Scientist: What is the target, and where does the binder sit on it?

Colleague: It is a putative secreted zinc-dependent protease from *Gynuella sunshinyii*, or perhaps one domain of it. The binder is a nanobody, numbered straight along its chain. The target's site mixes greasy helix residues (L36, F38, V41, F42), aromatic strand residues (Y24, Y25, Y28, Y92) and charges: D23 and D37 negative, R26, K50 and K180 positive.

Scientist: Here are the starting sequences.
Target: MLFCICLASVSANAEVIVNESYDYYRVYAERKGELLDFLNVFSPIQTDGKVFHGNTSHYINWDFQWETQDEQCLITAITVTADITFTLPEIYTFSDEVSAIWNQWYPKLVAHENTHADYAIQTAREIEQSIRDLPSYPDCDQLRAEVHTVAEQRMNRLNQMNKEYDLQTNHGETEGAWLKSYL
Starting binder: QVQLVETGGGLVQAGGSLRLSCAASGNTSSILMMGWYRQAPGKQRELVAAIYVPGYTEYADSVQGRFTISRDNAKNAVYLQMNSLTPEDTAVYFCNAKSPYPDDDYGVDQYWGQGTQVTVSS

Modelled complex:
């Protein structure tokens, strides 16, 4: 008679929290011919001497708990929080012409910025999984260091993905996210 | 191409008022925004108030209701009326102007004054 001993493992409590917020700036324009110039002047978004019309920023934080069990240190809880802020324009106009142009363009700008947000959310989920997949360690200081190592590797990849996406799309131009394409 | 000249800074007691002036000269016809920024020691420069063509205004939360920006189009000048001043308003105040950069659909020229010191004593 064979006896099978099933080892019960303690699963880490894990969650990924996504918080999205919006930081709108106002744009006032009444004519097609002034819309781009006004958008550029009203925008708070400048990078490398160029004005951009949308921005996605992220702050990803990982919190974890550990315990010593059988002289091994292991993760018992993980919370990864992604705080995402969109900076986007909001149009104020009485012009049907300006409204029509905005309604064609604006969803494409938003879609471009949502891709950046999706990368950040995916990265937060990958960080949670990478931390959950860590083995136990005899030294809890080593466990803590490994948590930050795997999380920081994912953050570096996120920064590269965002940079490559903007290079490949020319900051969304190839996706219709540039207002000039509708003027 | 655009020069900005500030006047009106100085020392004032808490609860007092000051009026800053900024006159633009040079190629001013393309200016779409004028405003005021301030920088306190050890802090980043922050927007205080702005006025845009065709006349819309914007204020930092910390100054809303106490400060008023206005424009004199004939003089290409903007003014900042600062009332109910507190020591936290102590800073160098910079006039700023923005215009579209010629031949760049996504470029903006910014112009800055030299700054004027505002000191509010208790």
């Amino acid at each position: 008679m064979l006896f099978c001993i099933c080892l019960a493992s303690v699963s880490a409590n894990a969650e990924v929290i996504v918080n999205e917020s919006y930081d709108y700036y106002r744009v006032y324009a009444e004519r097609k011919g002034e819309l781009l110039d006004f958008l550029n002047v009203f925008s708070p978004i400048q990078t490398d001497g160029k004005v951009f019309h949308g921005n996605t920023s992220h702050y990803i934080n990982w919190d974890f708990q550990w315990e010593t069990q059988d002289e091994q240190c292991l993760i018992t809880a993980i919370t990864v929080t992604a705080d995402i802020t969109f900076t986007l324009p909001e149009i104020y106009t009485f012009s049907d012409e300006v409204s029509a142009i905005w309604n064609q363009w604006y969803p494409k700008l938003v879609a471009h910025e949502n891709t950046h947000a999706d990368y950040a959310i995916q990265t937060a989920r990958e960080i949670e999984q990478s931390i959950r997949d860590l083995p136990s360690y005899p030294d809890c200081d080593q466990l803590r260091a490994e948590v930050h190592t795997v999380a920081e590797q994912r953050m570096n990849r996120l920064n590269q993905m965002n940079k490559e996406y903007d290079l490949q799309t020319n900051h969304g131009e190839t996706e219709g996210a540039w207002l000039k394409s509708y003027l | 191409q655009v020069q900005l000249v500030e006047t009106g800074g100085g020392l004032v007691q808490a609860g007092g008022s000051l009026r800053l002036s900024c006159a633009a000269s040079g190629n001013t016809s393309s200016i779409l925004m004028m405003g005021w920024y301030r920088q306190a020691p050890g802090k980043q420069r922050e927007l205080v108030a702005a006025i845009y063509v065709p006349g819309y205004t914007e204020y930092a939360d910390s100054v809303q209701g106490r400060f008023t920006i206005s424009r004199d189009n004939a003089k290409n000048a903007v003014y900042l009326q600062m009332n109910s001043l507190t020591p936290e308003d102590t800073a160098v105040y910079f006039c700023n102007a923005k215009s579209p950069y010629p031949d760049d659909d996504y470029g903006v020229d910014q112009y800055w004054g030299q700054g004027t010191q505002v000191t509010v004593s208790s």

Colleague: One caution: the structures are models, and every change in binding here is a prediction that no experiment has tested. In the starting model, the binder's L32 and Y52 cover the target's helix, while D104 and D105 form salt bridges with its K50 and K180. That design is the first incumbent.

Scientist: The first step pairs Y to F at position 56 with K to S at position 98. Y56 rests on the target's Y28, and K98 only grazes V41. Does this version have improved binding over the incumbent?

Colleague: Yes, predicted binding improves, and both mutations carry forward. F56 now lies against the target's R26, and S98 still grazes V41. Perhaps losing a hydroxyl and a positive charge suits this surface, but the step doesn't separate the two.

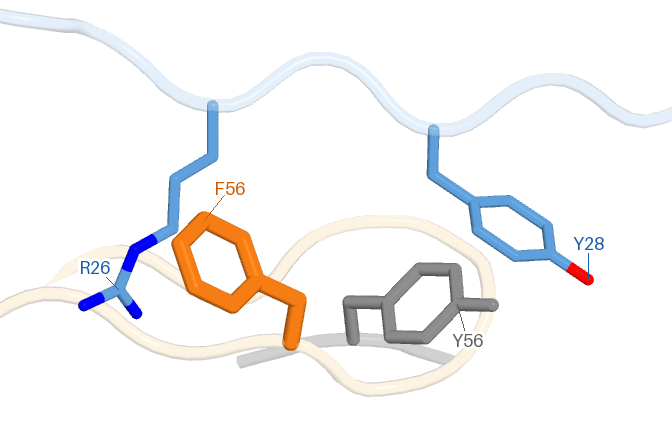
Y56F, with the old side chain in gray, the new one in orange and the target's R26 and Y28 in blue. Throughout, dashed lines are the polar contacts of just the one model drawn; some don't hold up in repeat predictions, and the text doesn't count them.

Scientist: Next, S to N at position 98 with D to F at position 105. D105 touches the target's L36 and K180, with a salt bridge to K180 and a backbone hydrogen bond to N40. What does the pair do to the strength of the complex?

Colleague: It weakens it greatly, by prediction, so the incumbent stays. The model no longer places the binder reliably. F105 has no charge to offer K180, a likely cause, though S98N may contribute.

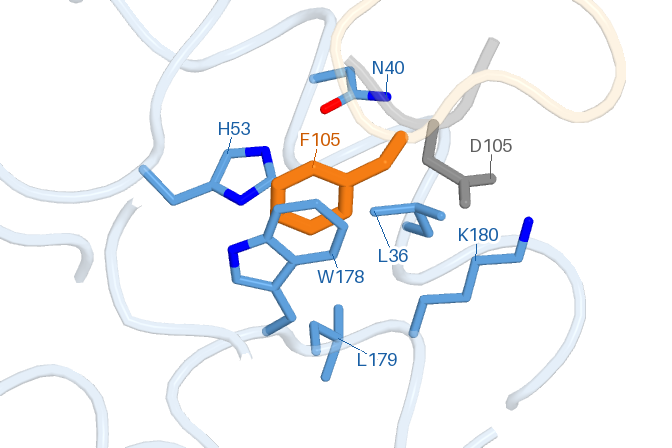
D105F, with the target's L36, N40, H53, W178, L179 and K180.

Scientist: Now P to D at position 54 and D to N at position 105. P54 lies on the target's Y28, and D105 has the contacts you just heard. Does the pair undermine what the incumbent already does well?

Colleague: Yes, the predicted loss is large, and the incumbent is kept. Again there is no trustworthy placement. N is nearly the same size as D but neutral, so the missing charge may matter; P54D could also be to blame.

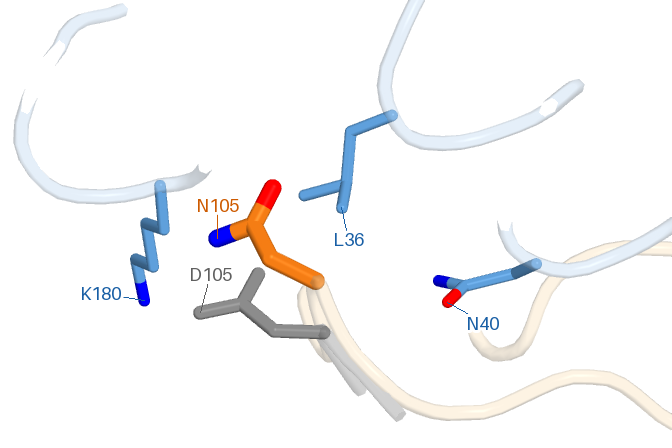
D105N, with the target's L36, N40 and K180.

Scientist: A single mutation this time: E to R at position 58. E58 brushes the target's R26. Would it leave the binder binding any differently from the incumbent?

Colleague: Yes, more strongly, the prediction says, and R58 joins the incumbent. It forms a salt bridge with the target's D23. F56 also gains Y92, while L32 loses D37. The likely reason is charge: R attracts D23, where E would repel it.

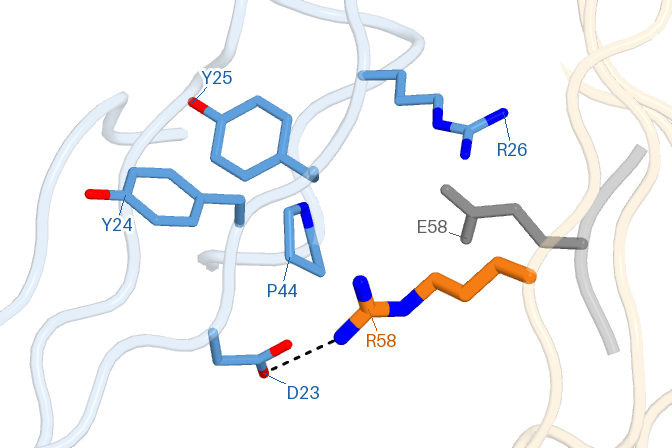
E58R, with the target's D23, Y24, Y25, R26 and P44.

Scientist: Then F to Y at position 56 with D to L at position 105. F56 now covers the target's R26, Y28 and Y92; D105 still holds L36, N40 and K180. Does this hurt the binder's binding?

Colleague: Yes, it is predicted to hurt badly, and the incumbent stands. The new side chains get no dependable position. L105 is greasy and uncharged, so it cannot answer K180's charge, though the returning hydroxyl at 56 may share the blame.

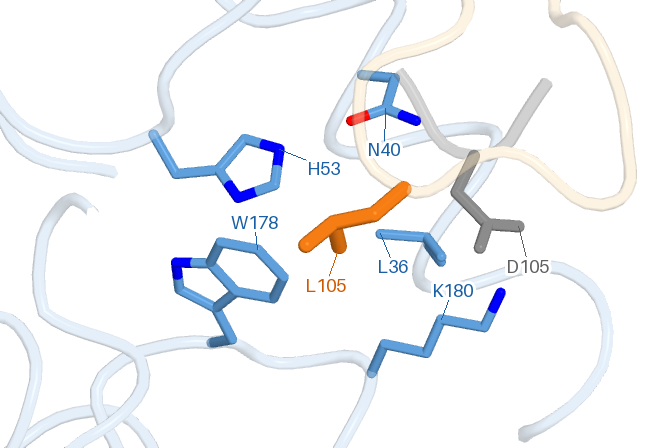
D105L, with the target's L36, N40, H53, W178 and K180.

Scientist: Y to F at position 52 and Y to T at position 106 come together. Y52 sits on the target's F42, and Y106 on H53 and W178. Is binding improved over the incumbent?

Colleague: No, predicted binding declines sharply, and neither mutation is kept. The model finds no reliable arrangement. One change removes a hydroxyl and the other a whole ring, but the contacts don't show which matters.

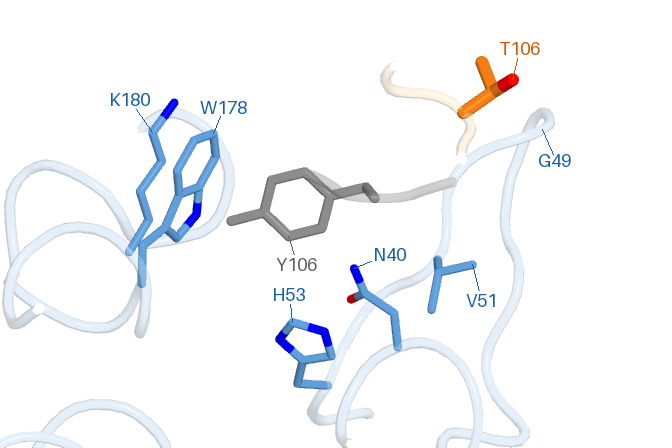
Y106T, laid onto the earlier design's pose, with the target's N40, G49, V51, H53, W178 and K180.

Scientist: The next step is Y to N at position 101 with Y to D at position 106. Y101 has no steady contact, and Y106 still lies on the target's H53 and W178. What happens to the strength of the complex?

Colleague: The prediction strengthens it, and both mutations enter the incumbent. D106 now touches the target's K50, and its backbone hydrogen-bonds with V51's backbone. N101 still touches nothing steadily, and D105 loses its packing against K180. D106's negative charge near K50 may help, but the pair was not split.

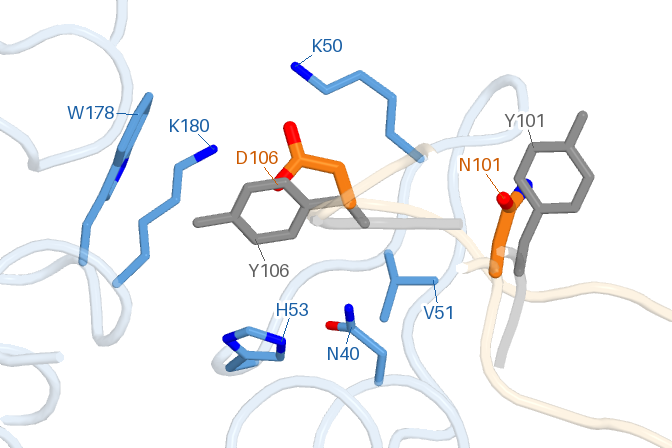
Y106D and Y101N, with the target's N40, K50, V51, H53, W178 and K180.

Scientist: Here L to I at position 32 is joined by S to I at position 99. L32 covers the target's F38 and V41; S99 skims V41. Does that undermine what the incumbent does well?

Colleague: Yes, severely, by prediction, so the incumbent is unchanged. No confident placement comes back. L and I are alike in size and greasiness, so the contacts don't explain the result; the extra bulk at 99 is one possibility.

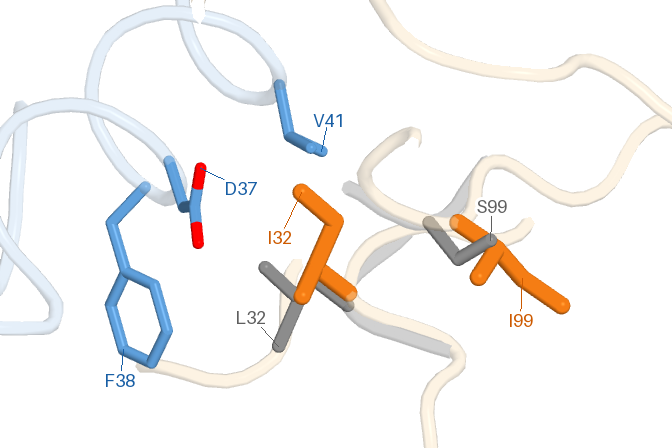
L32I and S99I, laid onto the earlier design's pose, with the target's D37, F38 and V41.

Scientist: Position 98 returns, alone: S to F. S98 merely grazes the target's V41. Would the binder bind any differently?

Colleague: Yes, much more weakly, according to the prediction, and S98 stays. F98 actually gains contact with the target's D37, F38 and V41, but the whole pose changes. The large ring probably doesn't fit the incumbent's arrangement, so more contact here does not mean better predicted binding.

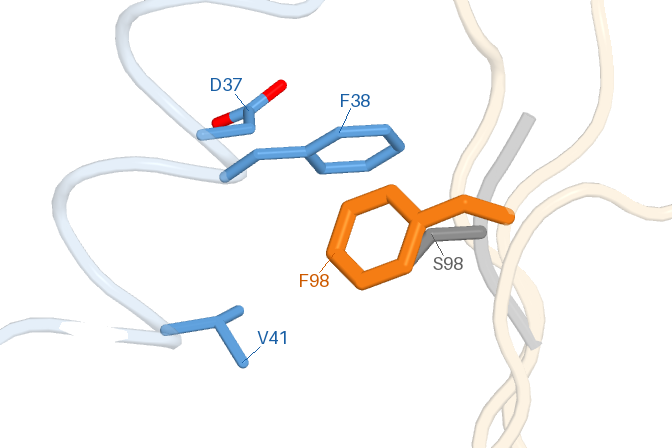
S98F, with the old binder laid onto the new pose and the target's D37, F38 and V41.

Scientist: T to S at position 57 goes with V to P at position 108. T57 lightly meets the target's R26, and V108 rests on N40 and V41. Does the pair hurt binding?

Colleague: Yes, a large predicted loss, and the incumbent holds. The model cannot settle the binder. P is rigid and may not suit the loop at 108, but T57S was changed too.

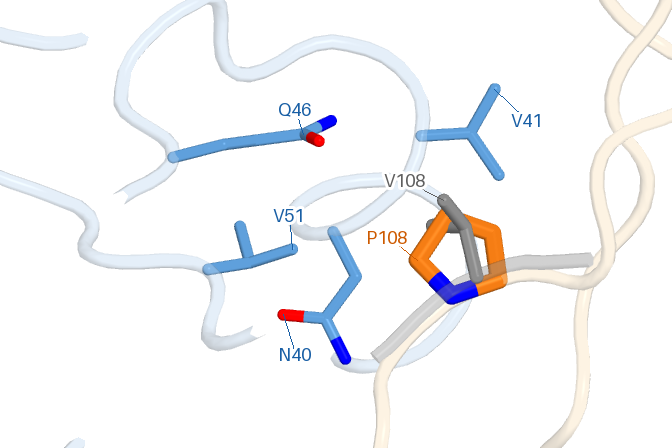
V108P, laid onto the earlier design's pose, with the target's N40, V41, Q46 and V51.

Scientist: Now F to P at position 56 with D to N at position 105. F56 covers the target's R26, Y28, F42 and Y92; D105 touches L36 and keeps its backbone hydrogen bond to N40. Could you tell me if binding improves on the incumbent?

Colleague: No, it is predicted to fall far below, so neither is adopted. The placement is again unreliable. P56 has no aromatic ring for that patch, and N105 has no charge; either loss could be responsible.

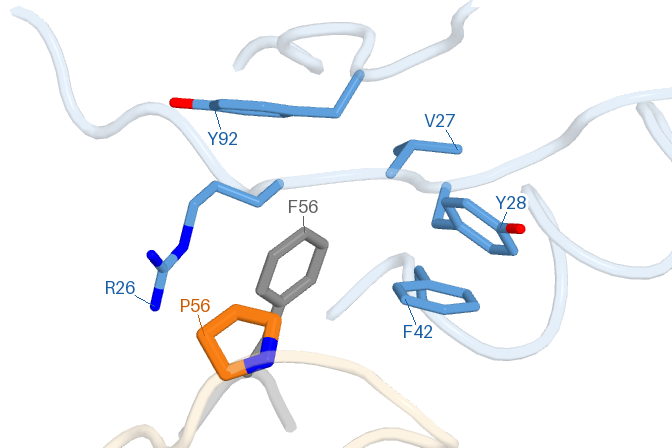
F56P, laid onto the earlier design's pose, with the target's R26, V27, Y28, F42 and Y92.

Scientist: V to S at position 108 is tried by itself. V108 still rests on the target's N40 and V41. What does it do to the strength of the complex?

Colleague: It weakens it greatly in the prediction, and V108 remains. The model gives S108 no firm position. As this mutation is alone, the loss is its own: probably a polar side chain suits greasy V41 poorly.

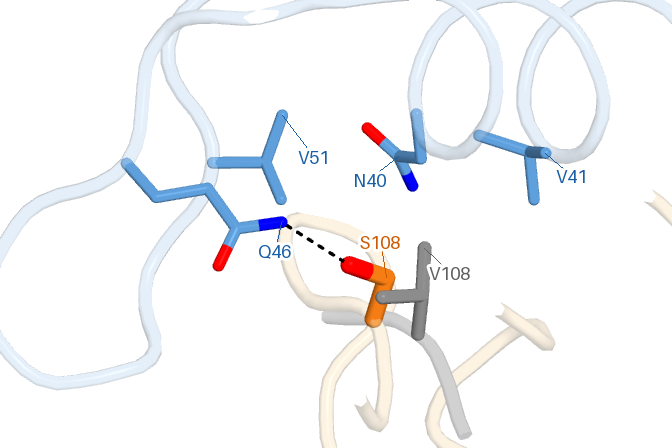
V108S, with the target's N40, V41, Q46 and V51.

Scientist: Next, R to Y at position 58 and D to Q at position 104. R58 holds its salt bridge with the target's D23 and touches P44; D104 just reaches N40. Is the incumbent's good work undermined?

Colleague: Yes, heavily, by prediction, and the incumbent stays. No credible placement emerges. Y58 cannot form a salt bridge with D23, which may explain much of it, though D104Q also removes a charge.

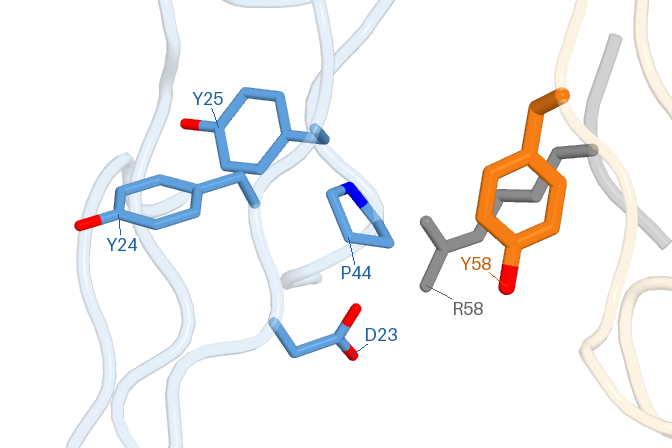
R58Y, with the target's D23, Y24, Y25 and P44.

Scientist: F to L at position 56 comes with T to I at position 57. F56 still covers the target's R26, Y28, F42 and Y92, and T57 lightly meets R26. Would binding differ from the incumbent's?

Colleague: Yes, it is expected to be far weaker, and both mutations are dropped. The side chains have no trustworthy position. L is greasy but not aromatic, so the lost ring may count; T57I could matter as well.

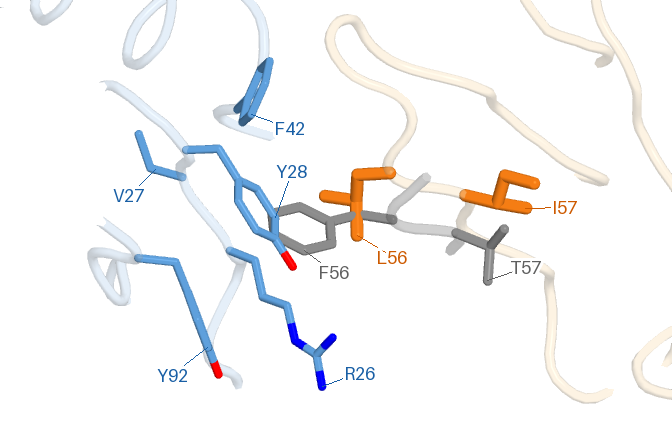
F56L and T57I, with the target's R26, V27, Y28, F42 and Y92.

Scientist: R to N at position 58 is paired with G to K at position 107. R58 bridges the target's D23 and touches P44; G107 skims N40 and V51. Does this hurt the binder?

Colleague: Yes, badly, the prediction says, and the incumbent is kept. N58 has no steady contact. K107 reaches the target's G49 and K50, and L32 regains D37, but F56 loses R26 and Y92. The lost salt bridge and a K placed beside K50 are both plausible causes.

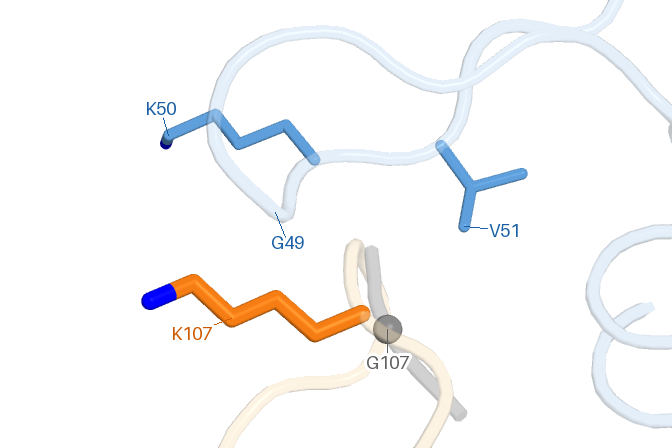
G107K, with the target's G49, K50 and V51.

Scientist: And V to T at position 53 with V to A at position 108? V53 has no steady contact, while V108 rests on the target's N40 and V41. Is binding better than the incumbent's?

Colleague: Yes, predicted binding improves, and both mutations are adopted. T53 lightly meets the target's Y28 and F42. A108 keeps V41 but gives up N40, P100 gains F38, and D105 regains K180. A smaller but still nonpolar residue may suit position 108, though T53 could share the credit.

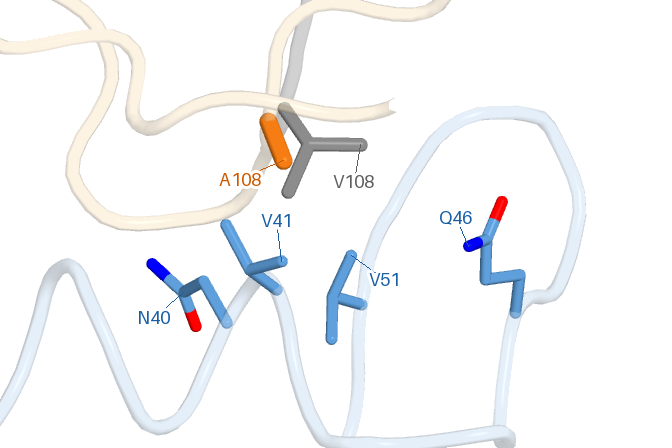
V108A, with the target's N40, V41, Q46 and V51.

Scientist: Which design is the overall best?

Colleague: This one, with Y56F, K98S, E58R, Y101N, Y106D, V53T and V108A. It is predicted to bind far better than the start, with moderate confidence in its modelled interface.
Final binder: QVQLVETGGGLVQAGGSLRLSCAASGNTSSILMMGWYRQAPGKQRELVAAIYTPGFTRYADSVQGRFTISRDNAKNAVYLQMNSLTPEDTAVYFCNASSPNPDDDDGADQYWGQGTQVTVSS

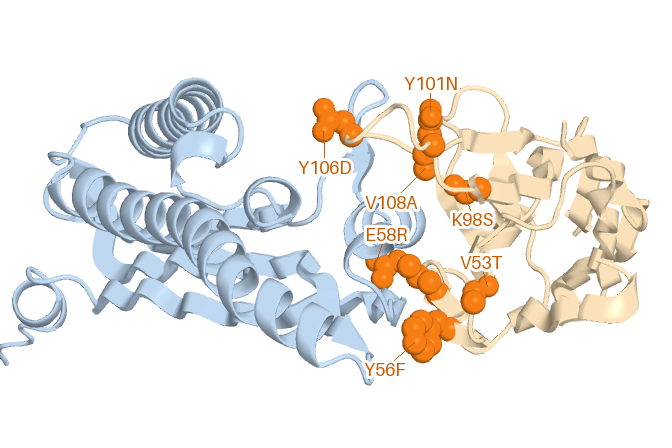
The whole final complex, target in pale blue and binder in pale orange, with the side chains that differ from the start as orange spheres.

Scientist: So what does this target want from a binder?

Colleague: The predictions favor an aromatic, hydroxyl-free F at 56, over the target's R26, Y28, F42 and Y92; Y, L and P there all came with losses, though always beside another mutation. At 58 they favor a positive R facing D23, the clearest lesson, since E to R was tested alone.

Scientist: And the rest of the interface?

Colleague: Keep D at 105, near K180 and N40: F, L and N all accompanied large losses, though never alone. At 106, D near K50 looks favorable, with Y101N as a possible partner in that gain. Position 108 wants something small and nonpolar against V41; S alone fails in the prediction, and P fares badly in company. Keep 98 small, because F alone shifts the pose. L32, Y52 and P54 are best left as greasy or aromatic cover for F38, V41, F42 and Y28, though their replacements were never tested alone. Avoid adding positive charge beside K50, and don't judge a mutation by how many contacts it gains.